Reshaping a nanobody against a halobacterial output domain

The starting design was a 114-residue nanobody modelled against a halobacterial output domain-containing protein from Haladaptatus. All structures and changes in binding described here came from computation, and none was measured.

Target sequence, possibly one domain of the protein: MTSGDQFEPSTKTVNSLAIVEAVANREGVPALQLQPPLYEAVDPDALDTLLTTERSVSQSPITIQFEYAGYRIIVDSDDEFRIE

Starting nanobody: QVQLQESGGGLVQAGGSLRLSCAASGSISDSAIMGWYRQAPGKQREFVAISLGKMLVYAGSVKGRFTISRDNAKNTVYLQMNSLEPEDTAVYYCNVNQYGVDYWGQGTQVTVSA

In silico complex, binder last:
Amino acid sequence: MTSGDQFEPSTKTVNSLAIVEAVANREGVPALQLQPPLYEAVDPDALDTLLTTERSVSQSPITIQFEYAGYRIIVDSDDEFRIE
Amino acid sequence: QVQLQESGGGLVQAGGSLRLSCAASGSISDSAIMGWYRQAPGKQREFVAISLGKMLVYAGSVKGRFTISRDNAKNTVYLQMNSLEPEDTAVYYCNVNQYGVDYWGQGTQVTVSA
């Protein structure tokens, strides 16, 4: 266990994997067995890129909204998302 | 070659609504990114909202108040702006990005009075 280190990564980051796991949990299946795959709804790399906070054009958080597996997914860049 | 025509700007009191439209001429790919940016006097142009494939992406400052929509048959993107605040005062620019090329409209002034 390392302490006081500024290199410790955030452990609660919203990304495409977290979204797939949350939907899989709602469907009662393992994430690797979830259908449809996320890439049929959105580009997972584009989603993950948008959720990073290093973009210099805007300092404000963003909200991303899309449909996946029959759910509406609403993602904030400040580490939270909702499944509706 | 893409040309963009914005409309719908104007003067409105705080709490009011406006709907911006941007019609694109020319050929627009289904994969094109269409959206809205804004620039207030003395500030950098900032992102407002885009339609990116099936994702709708909003700046946090307009979340819940602005809604982007796209009509591919008309090559038109809309921005419904509700609950407007004086801080929303800016020139709003339509943007289309396709094949790595950005196209910009001339901008439309939105002024929100207190």

Residues are numbered sequentially along each chain, not by an antibody scheme. The nanobody met the target mainly through its second complementarity-determining region, CDR2. Its Leu56, Tyr58 and Gly60 lay alongside a target strand and the loop leading into it, forming backbone hydrogen bonds with Gln65, Thr63 and Pro61, respectively. The binder's Met55 and Val57 rested on hydrophobic side chains, and its Lys54 touched the target's Glu40 and Ala41. From the nanobody framework, Lys63 lay against the target's Thr63 and formed a salt bridge with Asp76, close to the like charge of Arg82.

Each step was built on, and compared with, the best design so far, called the template.

Step 1 was Val57→Thr, at a binder residue that rested on the target's strand residues Ile62 and Ile64. By the model, the variant was far less likely to bind, and it was set aside. No reliable pose emerged, so there were no new contacts to read. Threonine has nearly the shape of valine but trades a methyl for a hydroxyl, which is probably costly to bury against isoleucines.

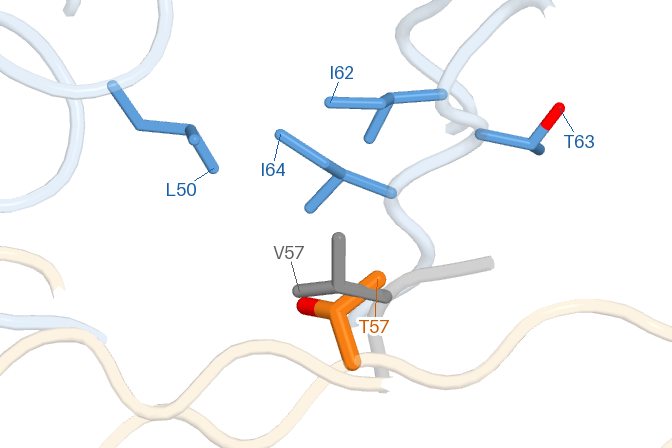
Val57→Thr is shown with the old side chain in gray, the new one in orange, and the target's Leu50, Ile62, Thr63 and Ile64 in blue. The close-ups each come from a single predicted structure, whose polar contacts are dashed; the discussion ignores those that don't recur across predictions.

Step 2 combined Met55→Val with Leu56→Tyr. The methionine reached among the target's Val42, Ala46, Leu47, Leu50, Ile64 and Phe66, while the leucine's backbone paired with Gln65. Predicted binding was much weaker, and the template stood. Again the nanobody could not be placed with confidence. A short, branched valine may have left the methionine's pocket underfilled, although the tyrosine could also have been responsible.

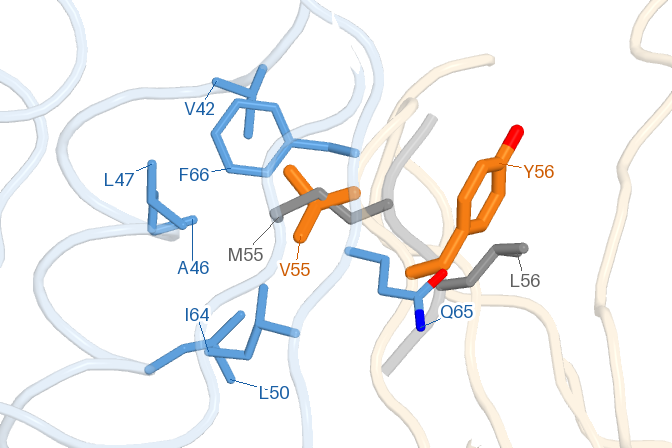
Met55→Val and Leu56→Tyr appear with the target's Val42, Ala46, Leu47, Leu50, Ile64, Gln65 and Phe66.

Step 3 paired Lys54→Gly with Tyr58→His. The lysine had hydrogen-bonded to the backbone of the target's Glu40 and leaned on Ala41, and the tyrosine had made a backbone bond with Thr63. Predicted binding was stronger, and both substitutions entered the template. His58 kept the backbone bond, while Gly54 only grazed the target. The binder's Gly53 gained a backbone hydrogen bond with the target's Asp43, though its Lys63 stopped leaning on Thr63. A second glycine may have let the loop bend toward Asp43, but this step could not separate the two substitutions.

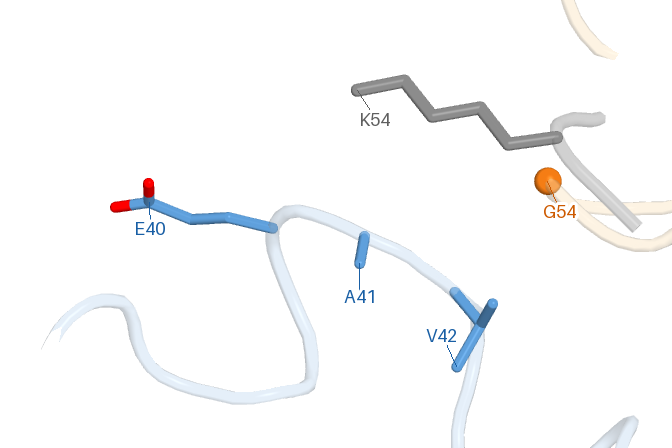
Lys54→Gly is drawn beside the target's Glu40, Ala41 and Val42.

Step 4 made Ser31→Tyr in CDR1, where the serine had no lasting contact with the target. Predicted binding was essentially unchanged, and serine stayed. The tyrosine found no steady partner either, presumably because it lay too far from the interface.

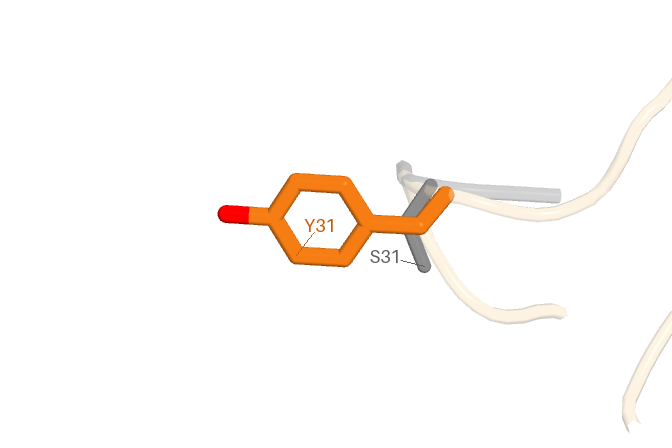
Ser31→Tyr is shown with no target residue near enough to draw.

Step 5 tried Gly53→Leu, at the residue whose backbone now bonded to the target's Asp43. The model made this design less likely to bind, so glycine remained. The leucine merely brushed the target's Ala41, Val42 and Asp43, the hydrogen bond disappeared, and the binder's Leu52 lost a contact with the target's Leu50. The loop probably needed glycine's small size or backbone freedom to approach so closely.

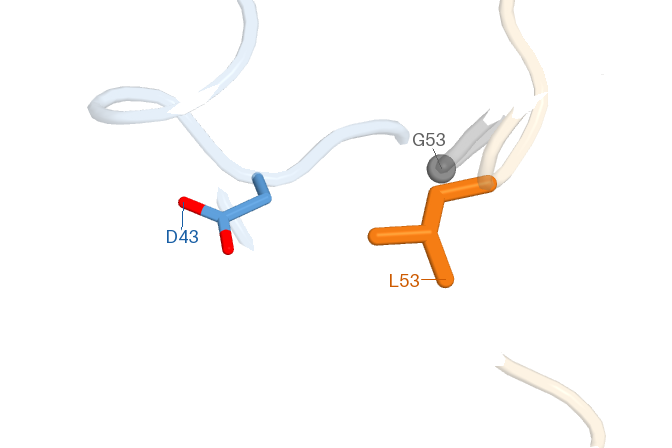
Gly53→Leu appears next to the target's Asp43.

Step 6 introduced Leu52→Trp, where the leucine lay against Leu50 in a target helix. The result was stronger predicted binding, and tryptophan joined the template. It kept the contact with Leu50 and added Ala46 and Thr49. The broad indole ring likely helped by covering neighboring turns of the helix that leucine could not span.

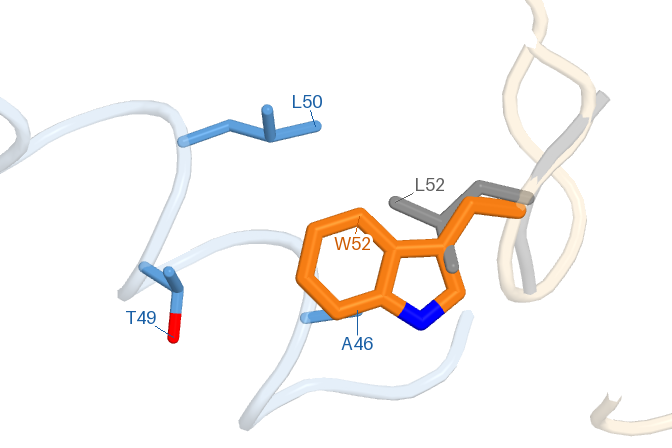
Leu52→Trp is shown with the target's Ala46, Thr49 and Leu50.

Step 7 brought together Gly54→Asn and Val57→Leu. The glycine had only skimmed the target's Ala41, Val42, Gln65 and Phe66, while the valine sat on Ile62 and Ile64. Predicted binding became far weaker, and neither was kept. Asn54 touched the target's Ala41 and hydrogen-bonded to its backbone, and Leu57 additionally reached Leu50. However, the binder's Gly53 lost its bond to Asp43, and Trp52 came off Thr49. The new contacts seem to have displaced more useful ones, through either substitution or both.

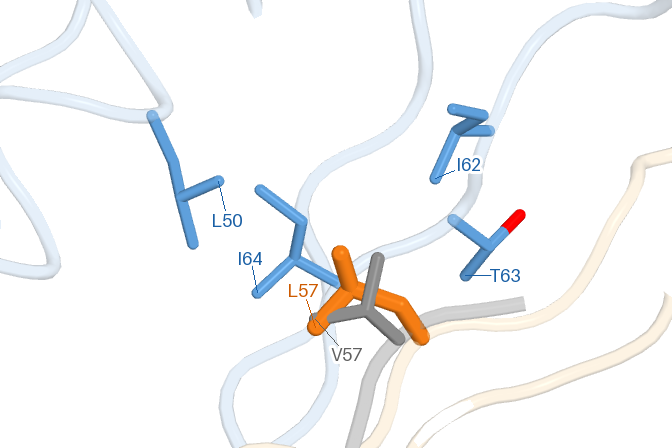
Val57→Leu is drawn among the target's Leu50, Ile62, Thr63 and Ile64.

Step 8 repeated Gly53→Leu, now beside Trp52, with the glycine still bonded to the target's Asp43. This variant was much less likely to bind, by the model, and was dropped. Leucine pressed against Asp43 without the backbone bond, and Trp52 lost the target's Thr49. A side chain here apparently disturbed the neighboring residue's fit as well as its own.

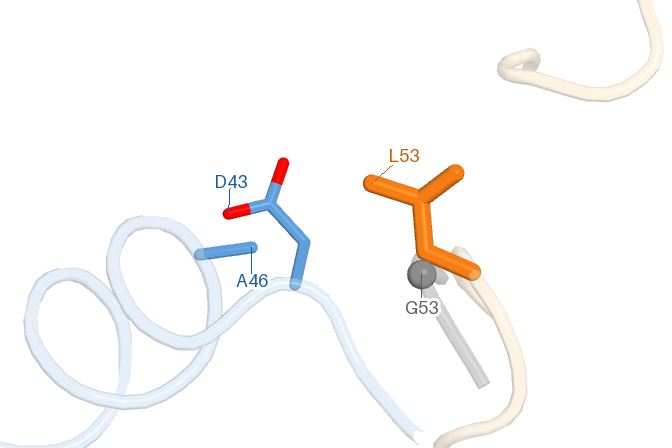
Gly53→Leu is shown with the target's Asp43 and Ala46.

Step 9 was the reversion His58→Tyr, at a residue paired through its backbone with the target's Thr63. Predicted binding held about level, and the template kept histidine. Tyrosine preserved the bond and touched the target's Gln65, and the binder's Lys63 returned to Thr63, with no evident benefit. The backbone thus seemed to matter more than the choice of ring, which suggests that Gly54 supplied the gain in step 3.

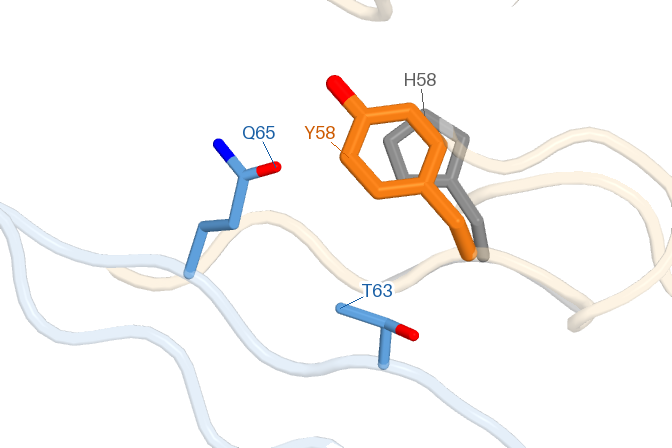
His58→Tyr appears beside the target's Thr63 and Gln65.

Step 10 made Ala59→Leu, where alanine had faint contact with the target's Pro61. The design was more likely to bind, by the model, and became the template. Leucine itself only grazed the target loop at Ser58, Ser60 and Pro61. Elsewhere, the binder's framework Phe47 gained contacts with the target's Val57 and Ser58, and its Lys63 settled on Thr63. The benefit may therefore have been indirect, through a shift in how the proteins sat together.

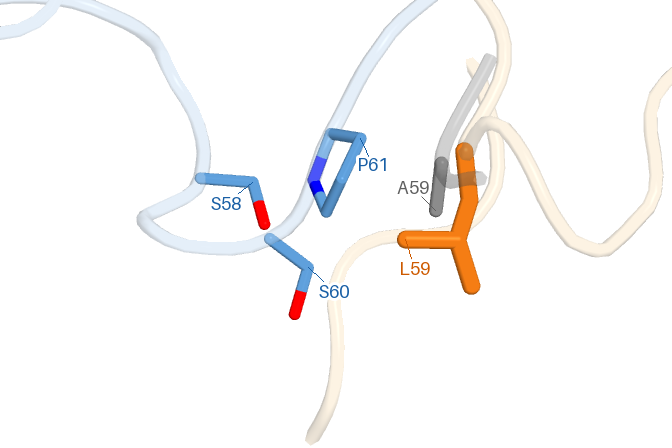
Ala59→Leu is drawn with the target's Ser58, Ser60 and Pro61.

Step 11 tested Val57→Leu alone, replacing the binder valine that rested on the target's Ile62 and Ile64. Much weaker predicted binding followed, and valine stayed. Leucine touched both isoleucines and the target's Leu50. The binder's Leu59 now met Ser60, but its Phe47 lost Ser58. The longer side chain probably wedged a snug site out of alignment, and it could have accounted for much of the loss in step 7.

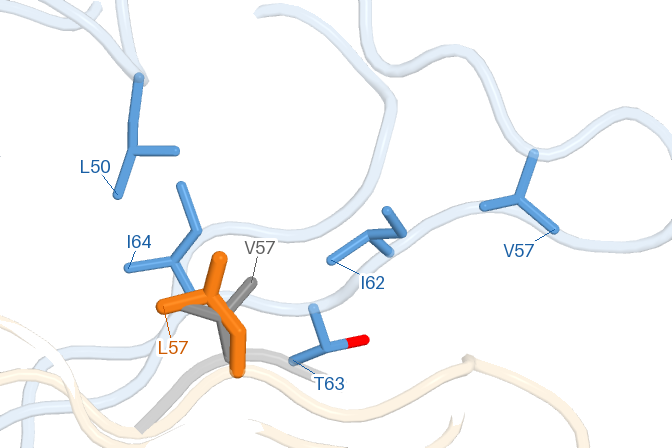
The binder's Val57→Leu is shown with the target's Leu50, Val57, Ile62, Thr63 and Ile64.

Step 12 put Gly53→Arg at the backbone partner of the target's Asp43. Predicted binding was far weaker, leaving the template unchanged. Although arginine can pair with aspartate, this one made no stable target contact, and Trp52 lost Thr49. As with leucine, the likely problem was accommodating a side chain at all.

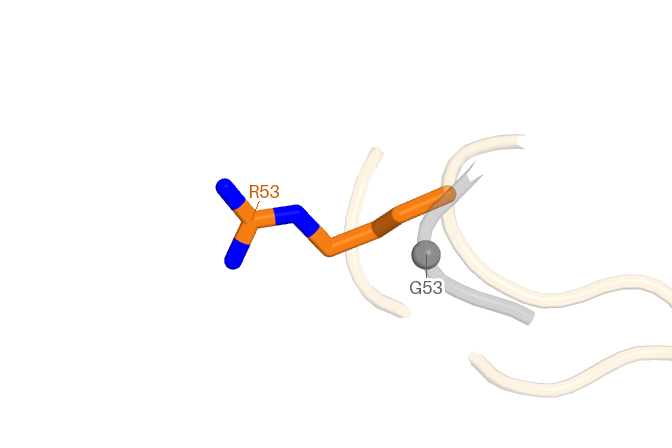
Gly53→Arg is shown with the old binder laid onto the new pose and no target residue close enough to draw.

Step 13 was Leu56→Ile. In this template, leucine both bonded to the backbone of the target's Gln65 and lay against that residue. Predicted binding weakened, so leucine was retained. Isoleucine preserved the hydrogen bond but lost the packing, perhaps because it branches closer to the backbone and places its bulk differently.

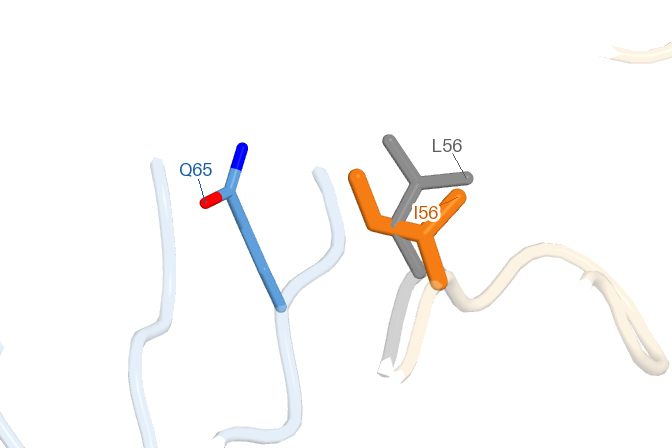
Leu56→Ile appears next to the target's Gln65.

Step 14 combined Leu56→Gln and Val57→Thr, changing the binder residues that lay on the target's Gln65 and on its Ile62 and Ile64, respectively. The model rated the pair far less likely to bind, and both were discarded. Gln56 kept only the backbone bond, and Thr57 touched Ile62 but no longer Ile64. Polar groups probably suited these positions poorly, in line with step 1, though glutamine's share of the loss was unknown.

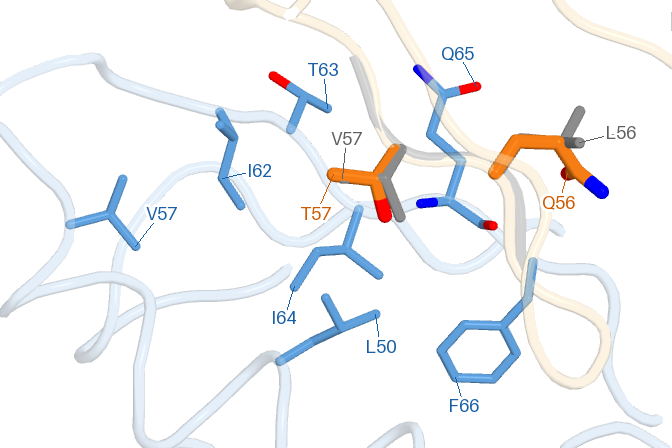
The binder's Leu56→Gln and Val57→Thr are drawn with the target's Leu50, Val57 and Ile62 through Phe66.

Step 15 tried Gly53→Ile, again at the glycine bonded to the target's Asp43. The variant had much weaker predicted binding and was not adopted. Isoleucine only skimmed the target's Ala41, Val42 and Asp43, the bond was gone, and Trp52 left Thr49. Its branched side chain likely prevented the loop shape that glycine allowed.

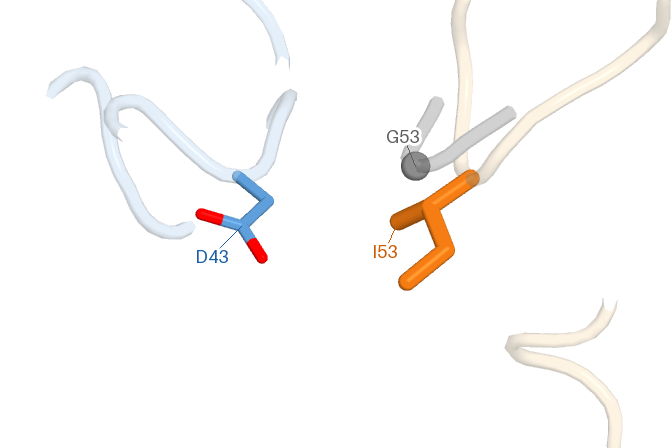
Gly53→Ile is shown beside the target's Asp43.

Step 16 was the reversion Trp52→Leu, removing the ring that covered the target's Ala46, Thr49 and Leu50. Binding was predicted to be weaker, and tryptophan stayed. Leucine reached only Leu50, supporting the idea that wider coverage of the helix explained step 6.

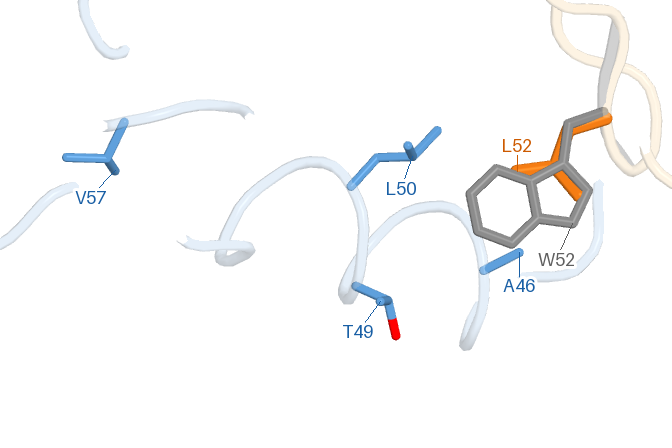
Trp52→Leu appears with the target's Ala46, Thr49, Leu50 and Val57.

The best design overall was the template from step 10, carrying Leu52→Trp, Lys54→Gly, Tyr58→His and Ala59→Leu. Its predicted binding was far stronger than the starting design's, and its interface was modelled with confidence.

Final nanobody: QVQLQESGGGLVQAGGSLRLSCAASGSISDSAIMGWYRQAPGKQREFVAISWGGMLVHLGSVKGRFTISRDNAKNTVYLQMNSLEPEDTAVYYCNVNQYGVDYWGQGTQVTVSA

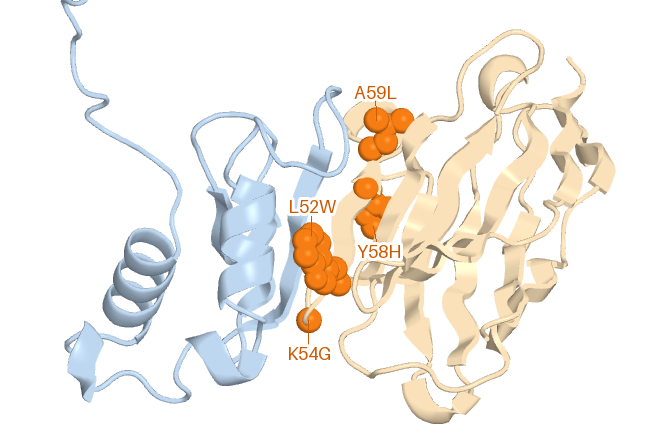
The whole final complex is shown with the target in pale blue, the binder in pale orange, and the side chains that differ from the start as orange spheres.

Against this target, the predictions favor a binder whose backbone at positions 56, 58 and 60 pairs with the target's Gln65, Thr63 and Pro61, while well-fitted hydrophobic side chains cover the adjoining helix and strand. On the binder, that means a broad tryptophan at 52, leucine at 56 and a compact valine at 57. Methionine at 55 fills the central pocket, although it was never changed alone. The predictions also favor glycine at 53 for the backbone bond to the target's Asp43, probably helped by glycine at 54, and leucine at 59, which came with closer framework contact from Phe47. Position 58 accepts histidine or tyrosine. They argue against bulky side chains at 53, a longer or polar residue at 57, and isoleucine at 56. Added contacts deserve caution whenever they cost the Asp43 bond or unseat a neighbor.